Q: The target is tRNA (guanine-N(7)-)-methyltransferase from Alphaproteobacteria.

Target sequence: MSNRLFGRKKGYPIKQEKKKKFNYIFPKLNLNLESVKNKDIFSKFPSTADTFFLEVGFGSGEHVKWQLENNPKTGIFCCEPYINGVVNLISSLKEKYYNRIRITMDDAELLVDILPEKSISKIFILFPDPWNKKKHFKRRFINEKTISKMSKVMKDDGEIRISTDSSSYVAWILHHFLNSNEFVWEAKSKKDFLCKPLDWVQTRYEKKAISSGKIPIFLIFKKEKNKQ

Starting minibinder: MTVQEVVKKLQSKSVEELKELFNEILGGVDLSDEDTKEIADAIVEFLEDDDMLLEELKEKLYSIFEKSGNKISETQFATFFFKVYLDA

All structures and binding effects discussed here are computed, not measured.

What would you anticipate for binding with D50->I, M52->E and F82->N in the binder?

A: A large predicted decline, with no reliable binding pose. Binder F82, on helix 5, sits among target V170, L174, W185, F193 and I217, a hydrophobic patch that probably suits polar asparagine poorly. In a binder loop, D50->I removes the charge that pairs with target K190, while M52 only grazes target S189. No single substitution can be blamed.

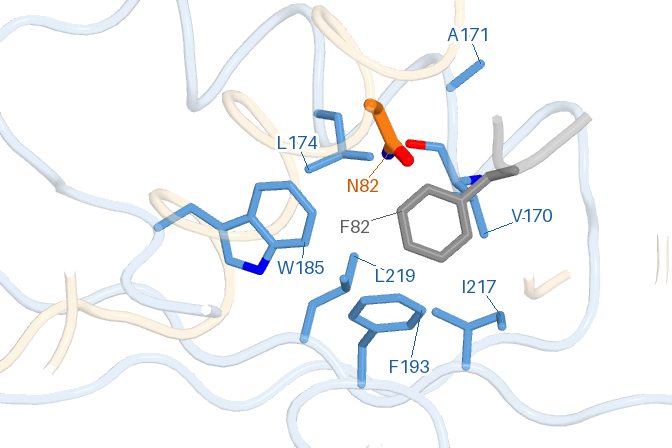
F82->N laid onto the earlier pose near target V170, L174, W185 and F193, with the old side chain gray, the new one orange and target residues blue. Throughout, dashed lines are the polar contacts of just the one model drawn; the text goes by what most predictions agree on, which may be fewer bonds.

Q: Is the mutant with M1->T and E48->K better, worse or a tie?

A: Better, by prediction, and it becomes the working design. Binder M1 rests against target I215; T1 makes no lasting contact, and neighboring T2 takes over. Position 48, on helix 3, only brushes target K190 with either charge. These contacts do not clearly explain the gain.

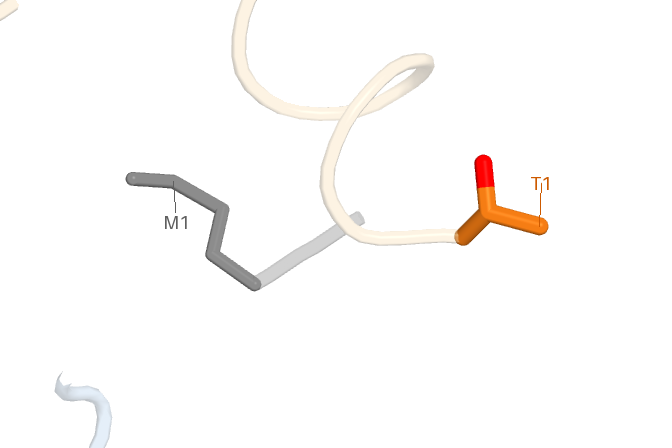
M1->T, with the old binder laid onto the new pose and no target residue close enough to draw.

Q: Does the binder bind better with L86->I?

A: No, predicted binding is about the same, so L86 stays. On helix 5, leucine meets target S167, I215 and I217. Isoleucine trades I215 for V170, while binder F82 gains target L219 and binder K83 gains target S167. A similarly sized hydrophobic side chain seems to fit comparably.

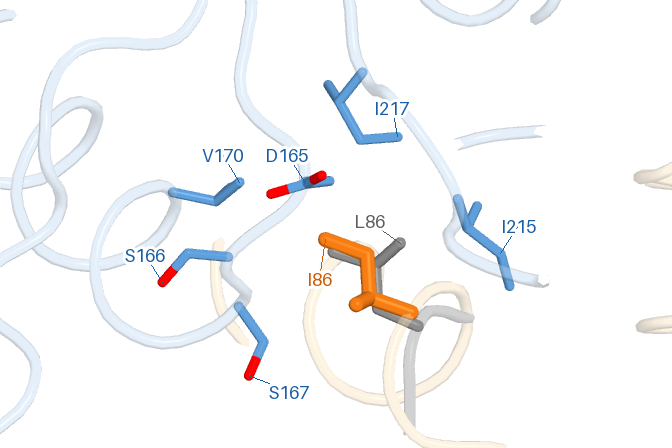
L86->I beside target S167, V170, I215 and I217.

Q: What would you expect from F46->E?

A: A steep predicted decline. Binder F46, on helix 3, lies against target K190 and F193, and the mutant cannot be placed confidently. Glutamate could in principle pair with lysine, but this spot appears to need a nonpolar surface against the lysine's hydrocarbon stem and the nearby ring.

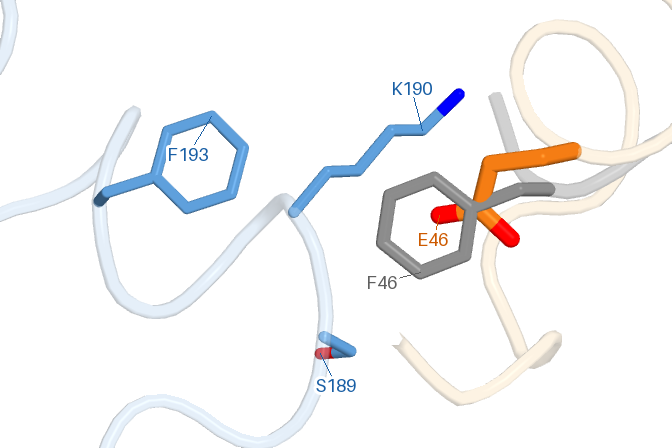
F46->E beside target S189, K190 and F193.

Q: How would you tag L86->K: better, worse or tie?

A: Worse, by a wide predicted margin. Lysine still meets target S167 and hydrogen-bonds to the backbone of target D165 and I215, but gives up leucine's packing with I215 and I217. Binder D87 also loses its hydrogen bond to target S167. The new bonds apparently cannot repay those losses.

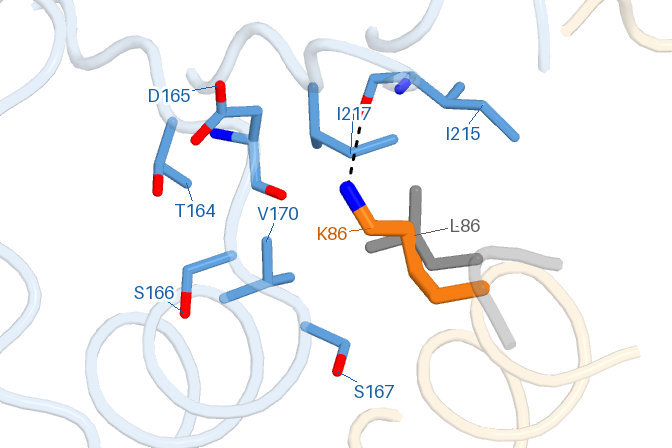
L86->K beside target D165, S167, I215 and I217.

Q: Do D49->Y, F81->M and L86->W improve binding?

A: No, the prediction is far worse. Binder loop position 49 still skims target K190, and position 81 on helix 5 still meets target F193. Tryptophan adds target D165 and V170 but drops I215, while binder Y85 loses target I217 and binder D87 loses its bond to target S167. The bulky ring may displace its neighbors, though its effect is not isolated.

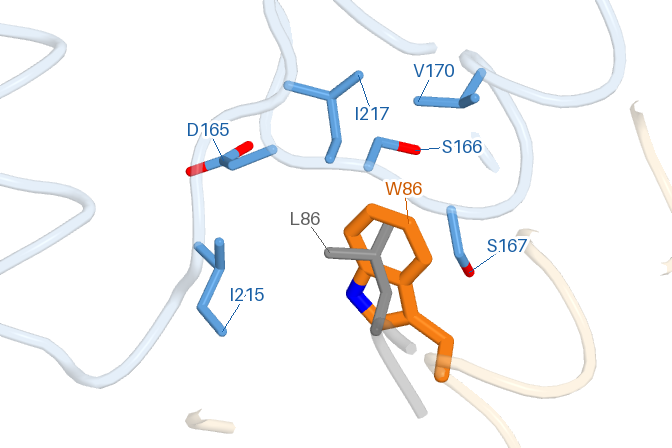
L86->W beside target D165, S167, V170 and I217.

Q: What outcome would you anticipate with D49->G, F82->L and Y85->G?

A: A large computed decline. Leucine at 82 keeps only target V170 and F193, and glycine at 85 gives up the tyrosine's contacts with target L194, I215 and I217. Position 49 stays peripheral, but binder D50 loses its salt bridge to target K190. New contacts from binder T75 to target N179 and binder K83 to target A171 do not compensate. Lost aromatic packing is a plausible cause, and glycine may also loosen helix 5.

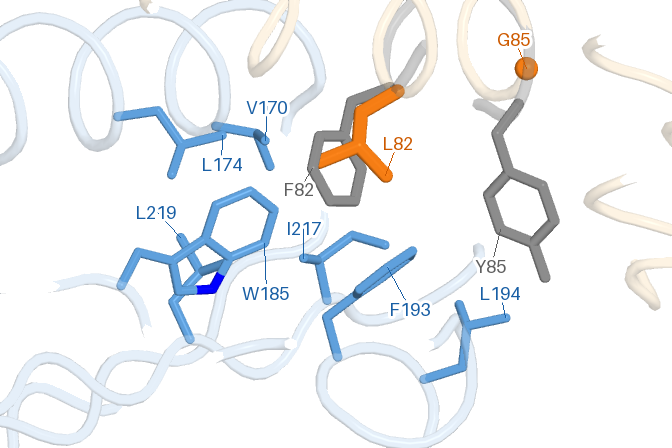
F82->L and Y85->G beside target V170, W185, F193, L194 and I217.

Q: Better, worse or tie for E55->I?

A: A predicted tie, so E55 stays. This helix 4 glutamate hardly reaches target K188, and isoleucine makes no persistent contact, suggesting that the position contributes little.

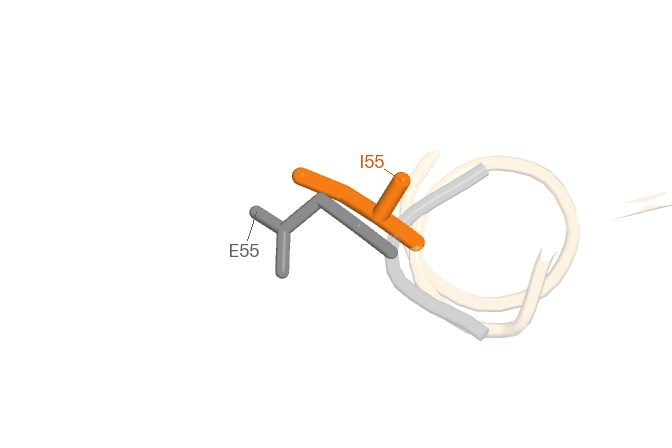
E55->I, with no target residue near enough to show.

Q: Is binding better with T75->E, A78->L and K83->H?

A: Yes, it is predicted to be better, and all three helix 5 substitutions join the working design. E75 keeps threonine's contact with target H175 and adds a hydrogen bond to it. A78 scarcely reaches target L174, L178 and W185, whereas leucine settles against L174 and W185. Position 83 goes from grazing target S167 and A171 to grazing only S167. Binder V3 and V6 also gain target L194 and I215, respectively. Fuller packing and the new bond may both help, but the credit cannot be divided.

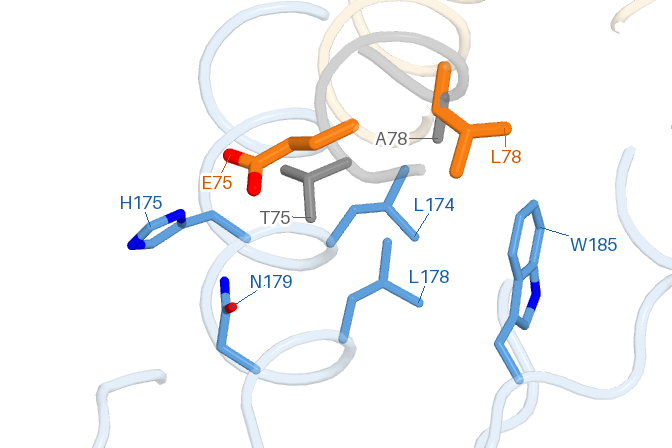
T75->E and A78->L beside target L174, H175, L178 and W185.

Q: What should happen with L53->W and Y85->P?

A: A sharp predicted decline, leaving no dependable pose. Binder loop residue L53 leans on target K188, and binder Y85 covers target L194, I215 and I217. Proline removes that ring and probably distorts helix 5, although the larger tryptophan could also interfere.

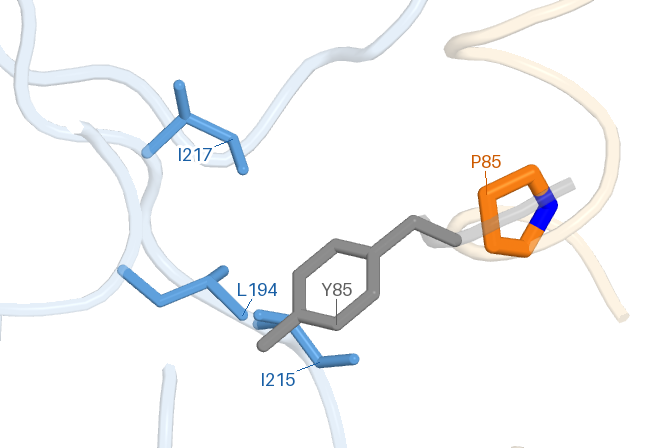
Y85->P beside target L194, I215 and I217.

Q: Which tag fits K48->E, D50->F and L78->V: better, worse or tie?

A: Much worse in the prediction, and the binder sits differently. Position 50 leaves its salt bridge with target K190 for target A171, W172 and H175. Position 78 moves from target L174 and W185 to I215 and I217, and position 48 loses its faint touch on K190. With the whole binder repositioned, these contacts say little about each substitution's fit at the original site.

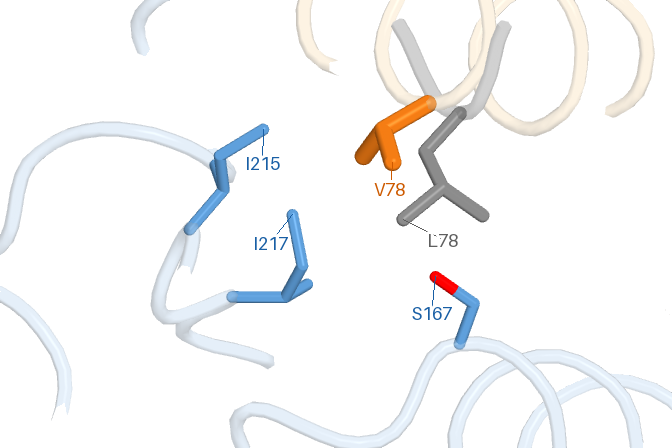
L78->V near target S167, I215 and I217, with the old binder laid onto the new pose.

Q: Does Q4->E make it bind better?

A: No, modelled binding is about the same, and Q4 stays. Neither side chain at this helix 1 position holds a target contact. Binder D50 picks up target K191, without evident benefit.

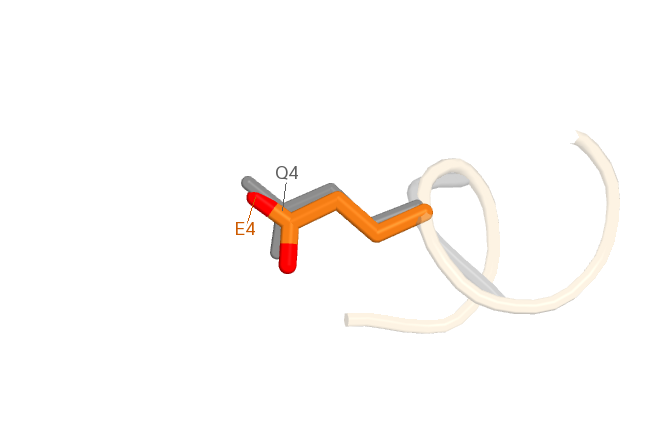
Q4->E, with no target residue within drawing range.

Q: What would you anticipate from K48->R?

A: Essentially no predicted change, so K48 remains. Both side chains are positive and only skim target K190, which fits a conservative swap at the interface's edge.

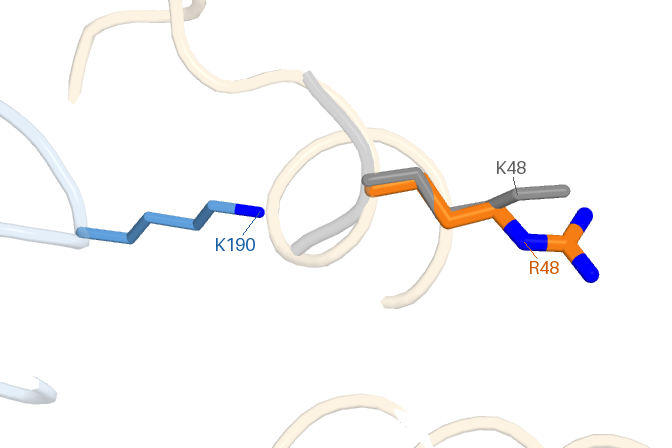
K48->R beside target K190.

Q: On the current working design, is L86->I better, worse or a tie?

A: Better, as predicted here, and it is kept. Isoleucine retains target S167 and I217 and loses I215, so the contacts do not explain the gain. The same substitution ties before positions 75, 78 and 83 change, suggesting that its value depends on the rest of helix 5.

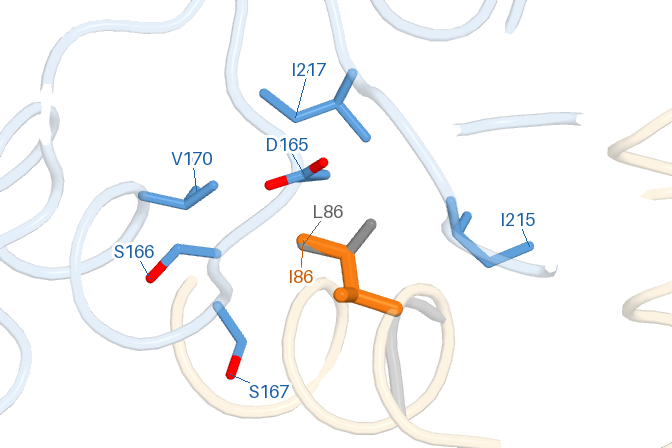
L86->I near target S167, V170, I215 and I217.

Q: Does the binder do better with L47->V, E75->D and F82->R?

A: No, it is predicted to do far worse, with no trustworthy pose. Binder L47, on helix 3, has a backbone hydrogen bond with target K190, and binder E75 bonds to target H175, which shorter aspartate might miss. Arginine brings charge into the hydrophobic patch around binder F82. That is a likely culprit, though every substitution at 82 comes with others.

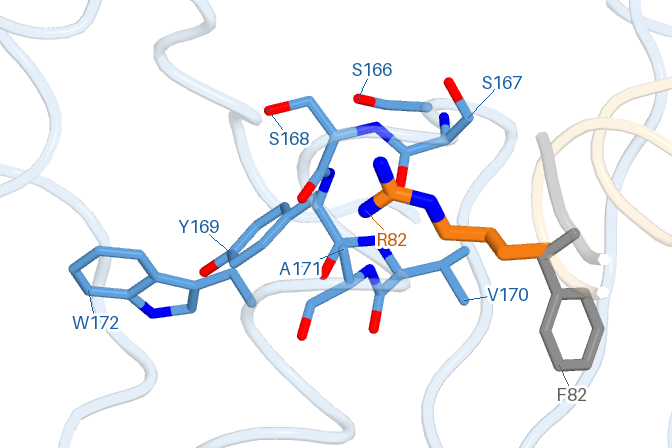
F82->R laid onto the earlier pose, with target S167, V170, A171 and W172 among the residues shown.

Q: What would you expect with L47->M, I86->L and D87->T?

A: A predicted decline. M47 preserves the backbone bond with target K190. Leucine regains target I215, but T87 only brushes target S167, where aspartate forms a hydrogen bond. Binder V3 and V6 also lose target L194 and I215. Undoing the favorable isoleucine and losing that bond probably both contribute.

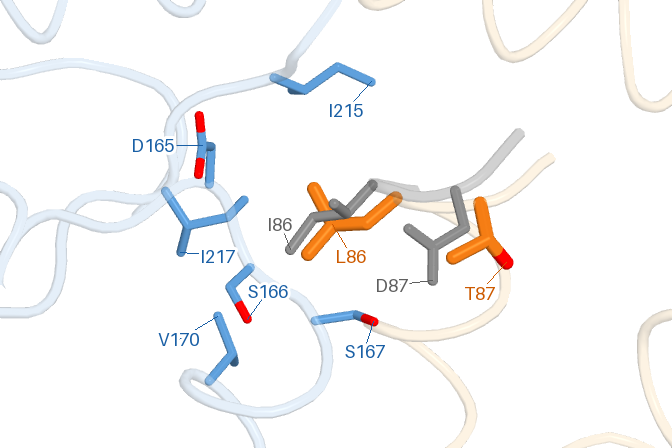
I86->L and D87->T beside target S167, I215 and I217.

Q: Which design comes out best overall?

A: The one carrying M1->T, E48->K, T75->E, A78->L, K83->H and L86->I. It is predicted to bind far better than the start, with a confidently modelled interface.

Its sequence: TTVQEVVKKLQSKSVEELKELFNEILGGVDLSDEDTKEIADAIVEFLKDDDMLLEELKEKLYSIFEKSGNKISEEQFLTFFFHVYIDA

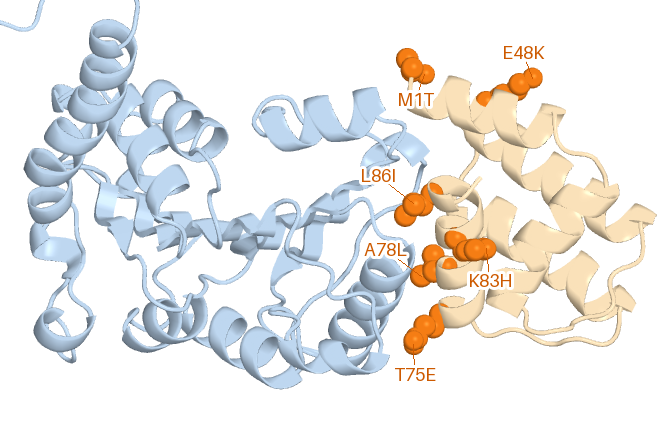
The whole final complex, with the target pale blue, the binder pale orange and side chains that differ from the start as orange spheres.

Q: What does this target want from a binder?

A: The predictions favor a hydrophobic face on helix 5: aromatic F82 in the patch around target L174, W185 and F193, Y85 across target L194, I215 and I217, and L78 against target W185. Position 86 suits a medium-sized aliphatic side chain, with isoleucine preferred in the final setting. Binder F46, L54 and F81 surround target F193, while helix 1 adds contacts with target L194 and I215.

Around that core, the favored design pairs binder D50 with target K190 and K191, binder E75 with target H175, and binder D87 with target S167. Backbone hydrogen bonds link binder L47 and L54 to target K190 and K188.

The predictions argue against glutamate at 46 and lysine at 86. Less directly, from combined mutants, they discourage shrinking F82 or making it polar, placing glycine or proline at 85, crowding 86 with tryptophan, and removing the acid at 50.